Side-chain swaps in a nanobody against a DUF5130 domain-containing protein

The target, a DUF5130 domain-containing protein from Actinomycetota: MPSGDFFTTDEQNQIAKSIAAAEASSDLNFSLYVGELEEGRKDAIKLHKRLENSSATVLVCVDLQNHAIEIVTGSYASSTVDNQACRLAAVSMANAFAINDFVGGFNQAFSVLGAHAYRPKSMTDV

The starting nanobody, numbered sequentially rather than by an antibody scheme: QVQLQESGGGLVQAGGSLRLSCAASGSSIRGYVAGWYRQAPGKQREFVAISAGLLLNYAGSVKGRFTISRDNAKNTVYLQMNSLEPEDTAVYYCNVMKGLEDYWGQGTQVTVSA

Computed backbone of the complex, before any changes:
Amino acid sequence: MPSGDFFTTDEQNQIAKSIAAAEASSDLNFSLYVGELEEGRKDAIKLHKRLENSSATVLVCVDLQNHAIEIVTGSYASSTVDNQACRLAAVSMANAFAINDFVGGFNQAFSVLGAHAYRPKSMTDV
Amino acid sequence: QVQLQESGGGLVQAGGSLRLSCAASGSSIRGYVAGWYRQAPGKQREFVAISAGLLLNYAGSVKGRFTISRDNAKNTVYLQMNSLEPEDTAVYYCNVMKGLEDYWGQGTQVTVSA
């Protein structure tokens, strides 16, 4: 298993449920990369550009070895998931990672990001 | 430096399956982004699939039919291709992103006959 080798099947399922919940309450896609970010944010941006539907995608990138967290939002996604939302999610992950609560950190990050992306289905676009 | 060698291509009838392999050498690909791309004659290379830890991302044209996976013990990336169509005919390339560097294999030919 690549970077996901650090997580049991149950942990992976918990993270996937958090991602699905954020997507279900919004019109955005959320993705998680856990792996190497040798050039930091530049790597995260490069990966984000390769994703299907990148403009509506929020990509969370975490390099556990180098203690790096990068959150990249596409042009459409950034209208609701702004820099403050990304900072809150990143701080929450950093605090959880400091006590080795990786799954908790990811769950909380997607909860924060999803709350900012929330779009009730009855809401009229203006 | 990472060196990549694809294998497993060939001729298959529509509806058939193939499994491509990409053996990496020179350094471990664990923790890096790996992917598959393809190029049909006269066309630009196009994205097929990316595997990056828990992240799996597929082109719309192959989603549900192709599955990317990897085996860290063998330092190898796979592409399982099911329900193949003639439009899948292309040279398939393995890619590894290590930082800002891209490493590419030589490619393996996949031909899907009607």
């Amino acid at each position: 298993m690549p970077s996901g080798d650090f997580f049991t099947t149950d942990e992976q399922n918990q993270i996937a449920k958090s991602i699905a919940a954020a997507e279900a309450s919004s019109d955005l896609n959320f993705s998680l990369y856990v792996g190497e970010l040798e050039e930091g944010r530049k790597d995260a941006i490069k990966l984000h550009k390769r994703l299907e539907n990148s403009s509506a995608t929020v990509l969370v990138c975490v390099d556990l070895q180098n203690h790096a967290i990068e959150i990249v939002t596409g042009s459409y996604a950034s209208s609701t998931v702004d820099n403050q939302a990304c900072r809150l999610a990143a701080v929450s992950m950093a605090n959880a990672f400091a006590i080795n609560d990786f799954v908790g950190g990811f769950n909380q990050a997607f909860s924060v990001l999803g709350a900012h992306a929330y779009r009730p289905k009855s809401m009229t676009d203006v | 430096q990472v060196q990549l060698q694809e294998s497993g291509g060939g001729l298959v009838q529509a509806g058939g399956s193939l499994r491509l392999s990409c053996a990496a050498s020179g350094s471990s690909i664990r923790g890096y982004v790996a992917g598959w791309y393809r190029q049909a004659p006269g066309k630009q290379r196009e994205f097929v699939a990316i595997s990056a830890g828990l992240l799996l991302n597929y082109a719309g044209s192959v989603k549900g039919r192709f599955t990317i996976s990897r085996d860290n013990a063998k330092n190898t990336v796979y592409l399982q291709m099911n329900s193949l169509e003639p439009e899948d005919t292309a040279v398939y390339y393995c890619n590894v992103m290590k930082g800002l560097e891209d490493y590419w294999g030589q490619g393996t030919q996949v031909t899907v006959s009607a």

The target site combines a strand running from S31 to V34, acidic loop residues E36, E38 and E39, and a helix carrying D43, K46, L47 and R50, followed by L51 and E52. F7, Q12 and I15 lie along another edge. The binder's CDR2 covers the strand and nearby hydrophobic residues, while CDR3 meets the helix and acidic loop. All structures and outcomes here are computed predictions, untested by experiment. Each swap is made on the running best and compared with it.

Trial 1 makes G99K in CDR3, which the calculation strongly disfavors. The glycine lies just within reach of target E38, D43 and K46, and the lysine variant has no reliable pose. Lysine might seem suited to the nearby acids, but the loop probably needs glycine's small size or backbone freedom.

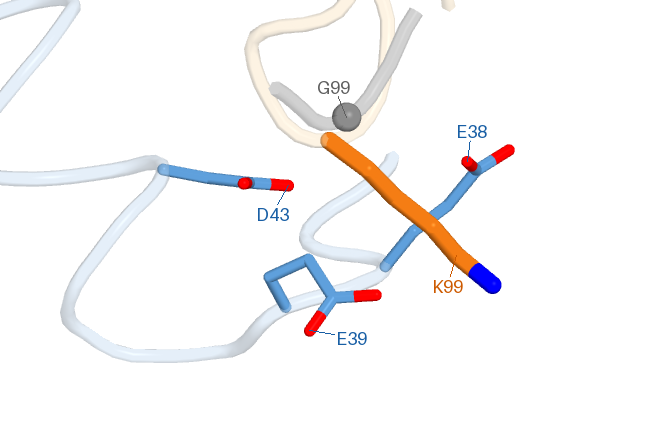
G99K laid onto the earlier design's pose near target E38, E39 and D43, with the old side chain gray, the new one orange and target residues blue. In every panel, a dashed line is a polar contact in that particular model; the text follows the consensus of the predictions, so the two can differ.

In trial 2, L100I in CDR3 is disfavored. Leucine packs against target E39 and K42, whereas isoleucine keeps only the backbone hydrogen bond to K46. Binder N57 and G60 also lose their hydrogen bonds to target E52, which new packing elsewhere apparently does not offset.

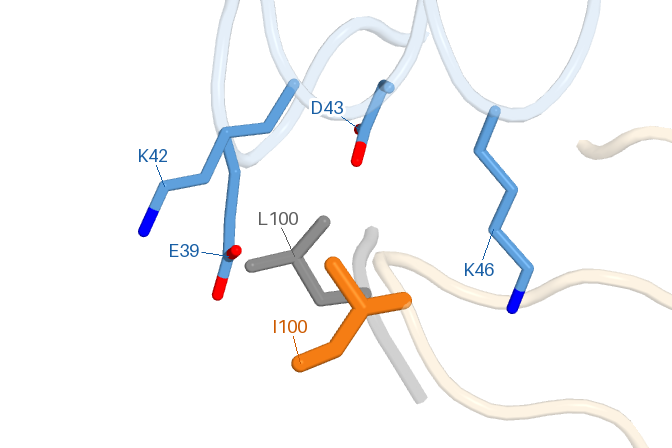
L100I with target E39, K42, D43 and K46.

Trial 3, G53N in CDR2, leaves the prediction about level. Glycine grazes target S3, G4 and V34, and asparagine hydrogen-bonds to the S3 backbone. Neither this bond nor extra packing by binder L54 and L55 brings a net gain, so the starting design stays.

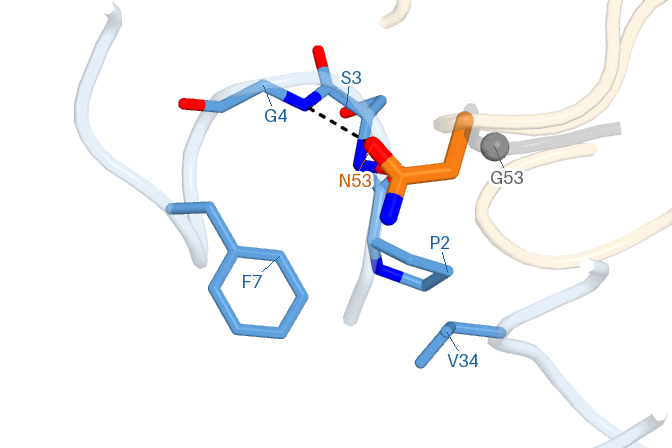
G53N with target P2, S3, G4, F7 and V34.

The calculation favors S51R in CDR2 in trial 4, making it the running best. Neither side chain holds a steady target contact, so the effect may be indirect. Binder K98 gains a salt bridge to target E36, and binder F47 and L55 gain packing on target E52 and L47, respectively. Binder Y32 and N57 give up some contacts.

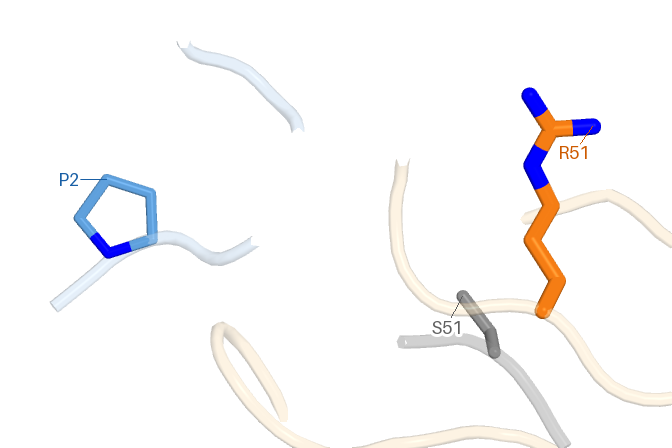
S51R with target P2.

Trial 5 tries G99N, and it is heavily disfavored. Glycine here makes a backbone hydrogen bond to target K46, while asparagine yields no dependable pose. A smaller, neutral replacement thus fares like lysine, suggesting that charge is not the main problem.

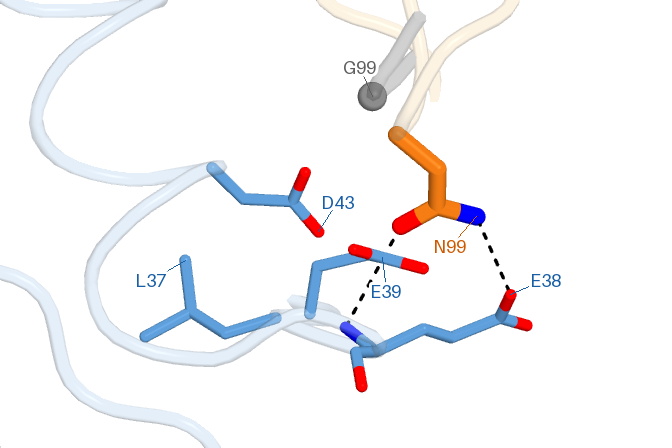
G99N with target L37, E38, E39 and D43.

L100I, now on the S51R background in trial 6, is neither favored nor disfavored. The backbone hydrogen bond to target K46 fades to a marginal contact, while binder A59 and G60 gain backbone bonds to target E52. Those bonds may explain why the swap costs less than before, but it is not kept.

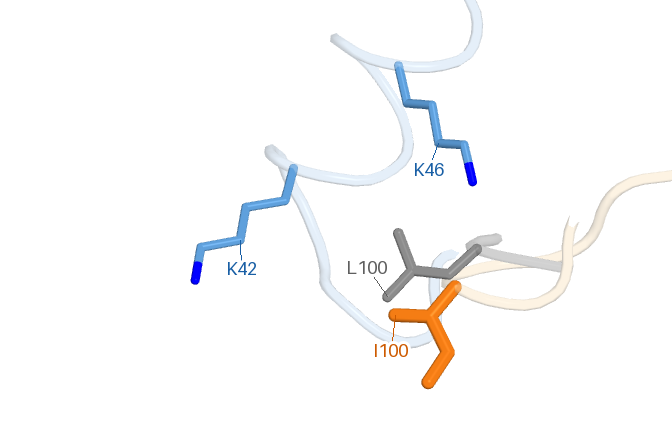
L100I with target K42 and K46.

In trial 7, E101Q in CDR3 makes little difference to the calculation. Glutamate only brushes target K46, and glutamine has no stable contact. The negative charge appears dispensable, though removing it is no gain, and the running best is unchanged.

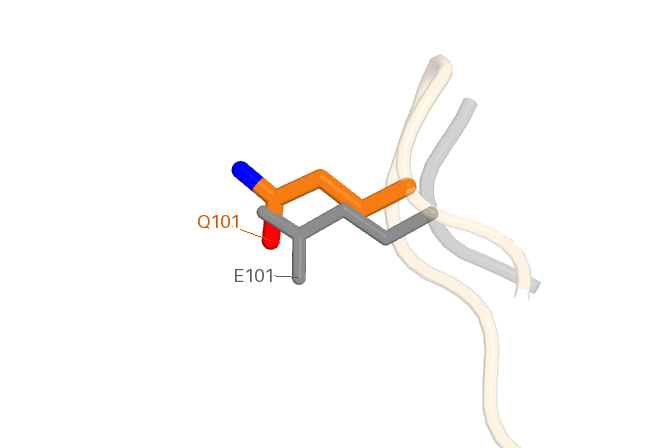
E101Q, with no target residue near enough to draw.

Trial 8 makes D102W in CDR3 and is disfavored by a wide margin. Aspartate forms a salt bridge with target R50, and the tryptophan variant cannot be placed with confidence. The lost charge pairing, the added bulk or both could be responsible.

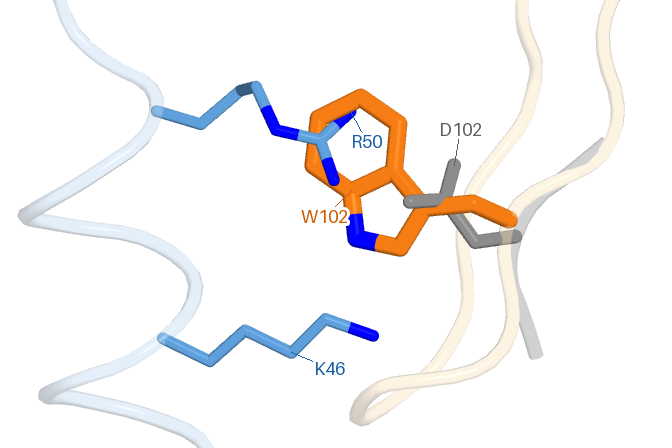
D102W laid onto the earlier design's pose, with target K46 and R50.

The calculation strongly disfavors L55Y in CDR2 in trial 9. Leucine packs against target Y33 and L47 while its backbone hydrogen-bonds to that of target L32. Tyrosine leaves the pose uncertain, perhaps because its long ring and hydroxyl fit poorly in this hydrophobic spot beside the strand.

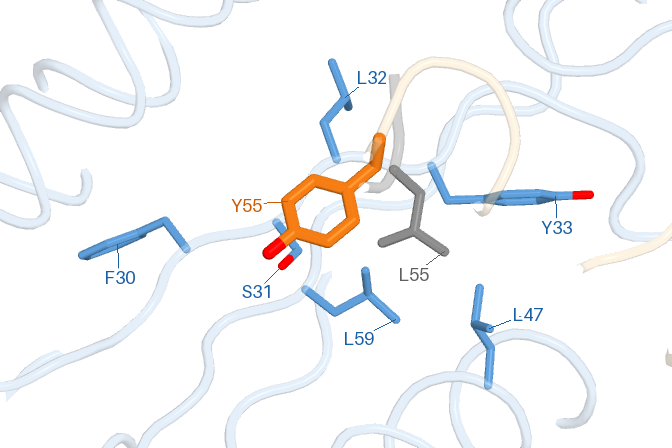
L55Y laid onto the earlier design's pose, with target F30, S31, L32, Y33, L47 and L59.

In trial 10, E101R is favored and joins S51R in the running best. Glutamate's faint contact with target K46 gives way to a salt bridge from arginine to target E38, and binder G60 gains a backbone bond to target E52. Since neutral glutamine changes little, the benefit probably comes from a positive charge that reaches the acidic loop.

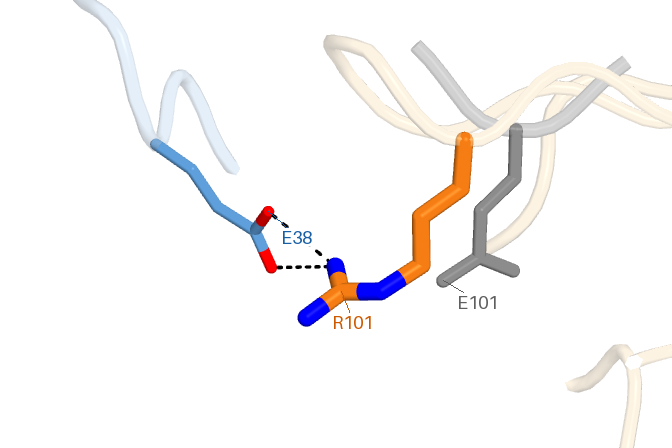
E101R with target E38.

Trial 11, G31N in CDR1, comes out roughly even and is not carried forward. Glycine lightly touches target Y33, while asparagine packs against target M1 and hydrogen-bonds to its backbone. Chain ends are often mobile, which may make such contacts worth little.

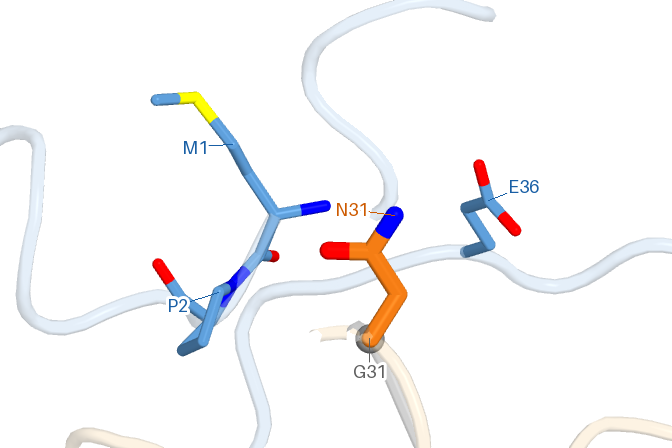
G31N with target M1, P2 and E36.

G99K, made on the running best with both arginines in trial 12, is sharply disfavored. Glycine's backbone bond to target K46 is again replaced by an unreliable pose. The swaps kept so far evidently do not make lysine acceptable here.

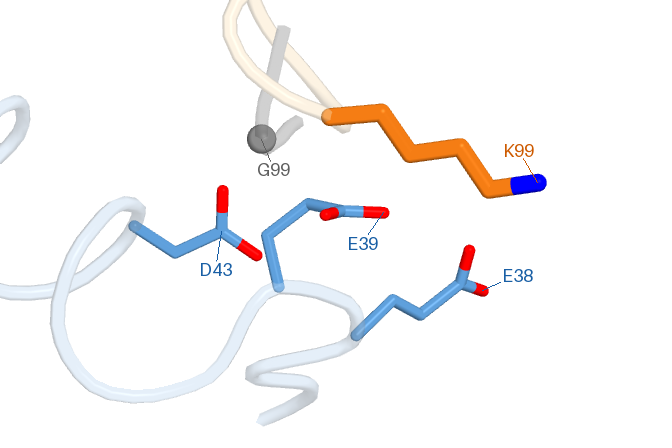
G99K with target E38, E39 and D43.

Trial 13 makes M97W in CDR3, which the calculation favors, and the running best now carries it too. Methionine packs against target K46 and R50, whereas tryptophan lies against D43, K46 and L47. Its broad ring plausibly covers the leucine and the aliphatic part of the lysine better. Nearby packing shifts: binder V33 leaves target Y33 and L47, binder I50 moves from target L51 to R50, and binder L55 gains target L32 and L51.

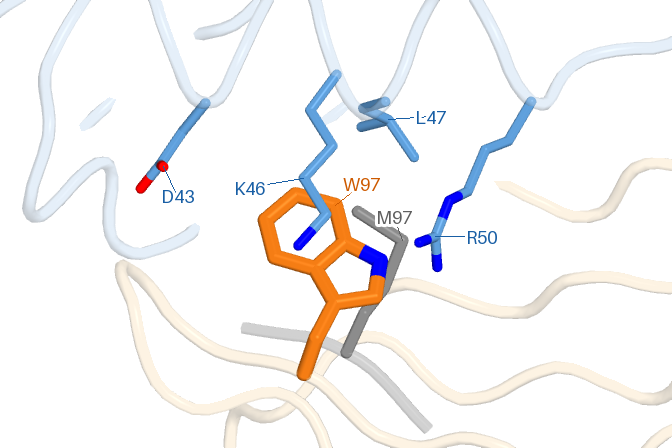
M97W with target D43, K46, L47 and R50.

G53A, in trial 14, is disfavored by a large margin. Glycine just reaches target G4, while alanine packs against S3, and target L32 trades its contact with binder L55 for one with L54. These shifts hardly explain the drop. Asparagine was tolerated on the starting design, so size alone is an unlikely cause. The loop may need a backbone conformation that glycine and asparagine adopt more readily than alanine.

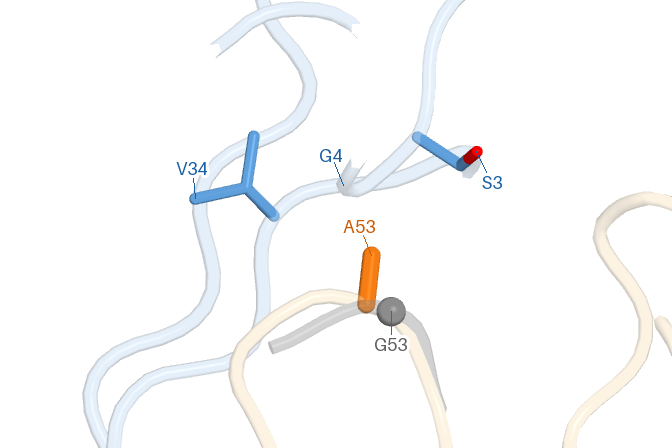
G53A with target S3, G4 and V34.

In trial 15, the calculation strongly disfavors G99A. Where glycine skims target E38, E39, D43 and K46, alanine packs against E38 and makes a backbone bond to K46. However, binder W97 shifts from target D43 toward R50, and binder D102 loses its salt bridge to K46. Even a methyl group seems to disturb CDR3, consistent with the lysine and asparagine results.

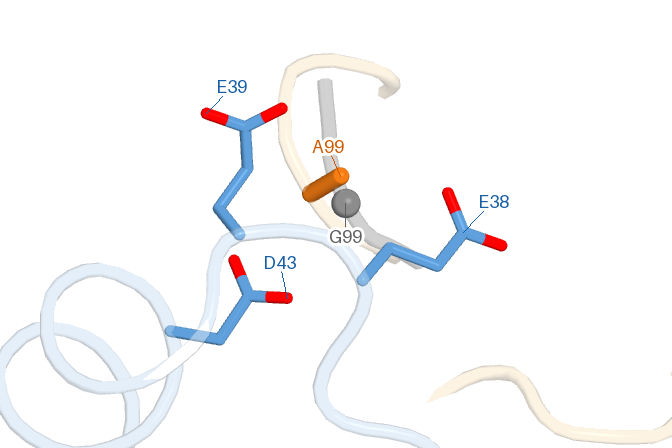
G99A with target E38, E39 and D43.

Trial 16 tries L55V, which is heavily disfavored. Leucine now packs against target S31, L32 and L51, and valine gives no trustworthy pose. With both a larger and a smaller side chain faring badly, this position appears to need leucine's particular reach and shape.

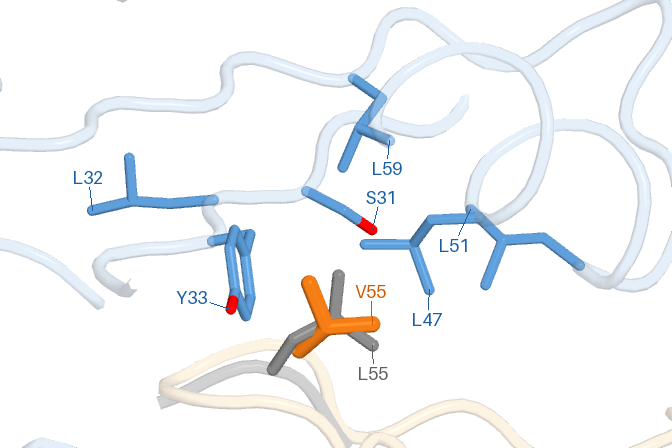
L55V with target S31, L32, Y33, L47, L51 and L59.

L54T in CDR2 is disfavored in trial 17. Leucine packs against target F7 and Q12, but threonine keeps no steady contact, and binder L55 loses target L51. The shorter, more polar side chain probably leaves this patch uncovered, at a cost that a new salt bridge from binder K98 to target E38 and packing elsewhere do not repay.

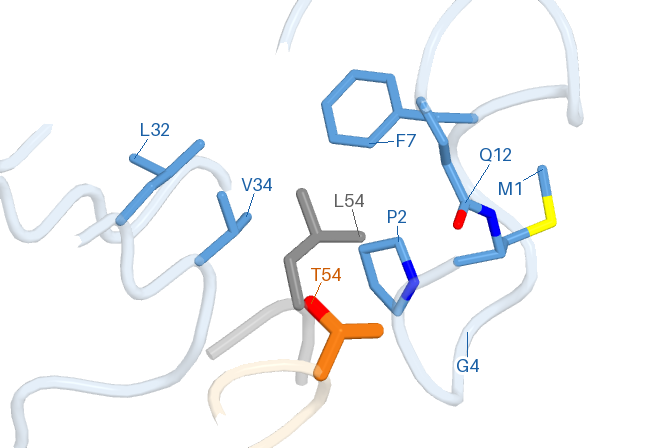
L54T with target M1, P2, G4, F7, Q12, L32 and V34.

Trial 18 makes N95K in CDR3, and the calculation strongly disfavors it. Asparagine hydrogen-bonds to target R50, while the lysine variant finds no convincing pose. A likely reason is that a hydrogen-bond acceptor has been replaced by a longer, positive side chain facing an arginine.

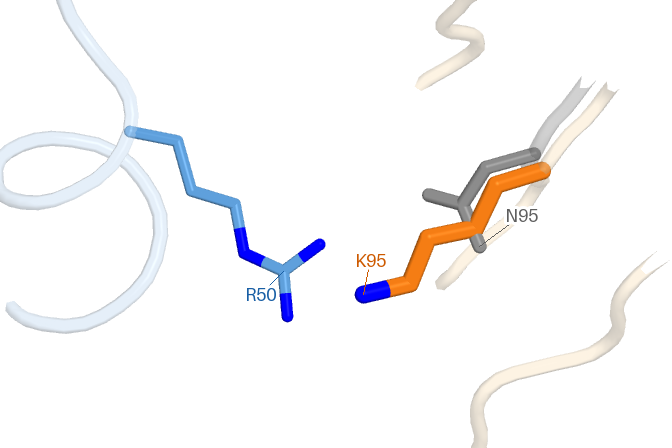
N95K with target R50.

In trial 19, N57Y in CDR2 is disfavored by a wide margin. Asparagine packs against target L51 and hydrogen-bonds to the E52 backbone, whereas tyrosine leaves the placement in doubt. The ring is presumably too large to reproduce that close polar contact.

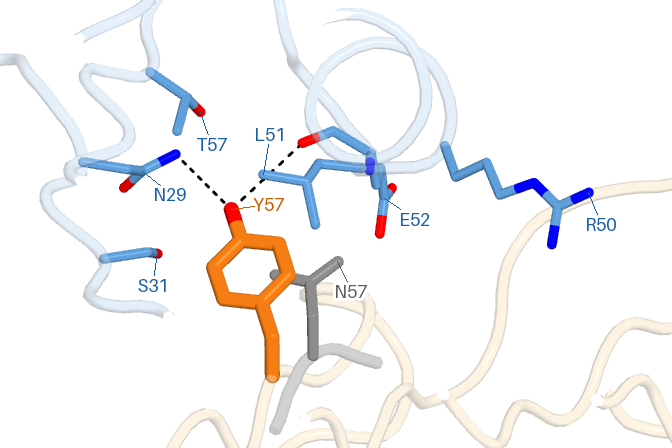
N57Y with target N29, S31, R50, L51, E52 and T57.

The best design overall carries S51R, E101R and M97W. The calculation favors it far above the start, and its predicted interface is confident.

Its sequence is: QVQLQESGGGLVQAGGSLRLSCAASGSSIRGYVAGWYRQAPGKQREFVAIRAGLLLNYAGSVKGRFTISRDNAKNTVYLQMNSLEPEDTAVYYCNVWKGLRDYWGQGTQVTVSA

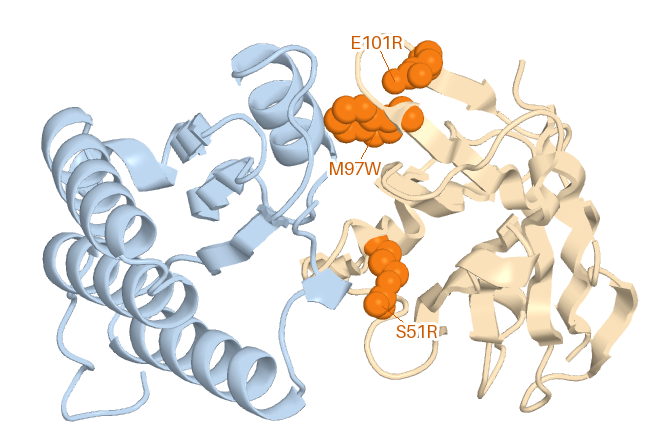
The final complex, with the target pale blue, the binder pale orange and the side chains that differ from the start as orange spheres.

The predictions favor a binder that covers this target's hydrophobic patches closely and matches its charges locally. In CDR2, that means leucine at 54 against target F7 and Q12, leucine at 55 against target S31, L32 and L51, and a compact asparagine at 57 to bond with the target E52 backbone. Arginine at binder position 51 is also favored, though it has no steady contact to explain why. In CDR3, tryptophan at 97 suits the target helix at D43, K46 and L47. Binder N95 and D102 supply the hydrogen-bond acceptor and negative charge for target R50, with D102 also pairing with K46, while binder K98 and R101 answer target E36 and E38.

The predictions argue against replacing binder G99, placing alanine at 53, resizing L55, shortening L54, putting lysine at 95, or putting bulky aromatics at 57 or 102. Isoleucine at 100 and extra hydrogen bonds to the target's N-terminus bring no predicted gain.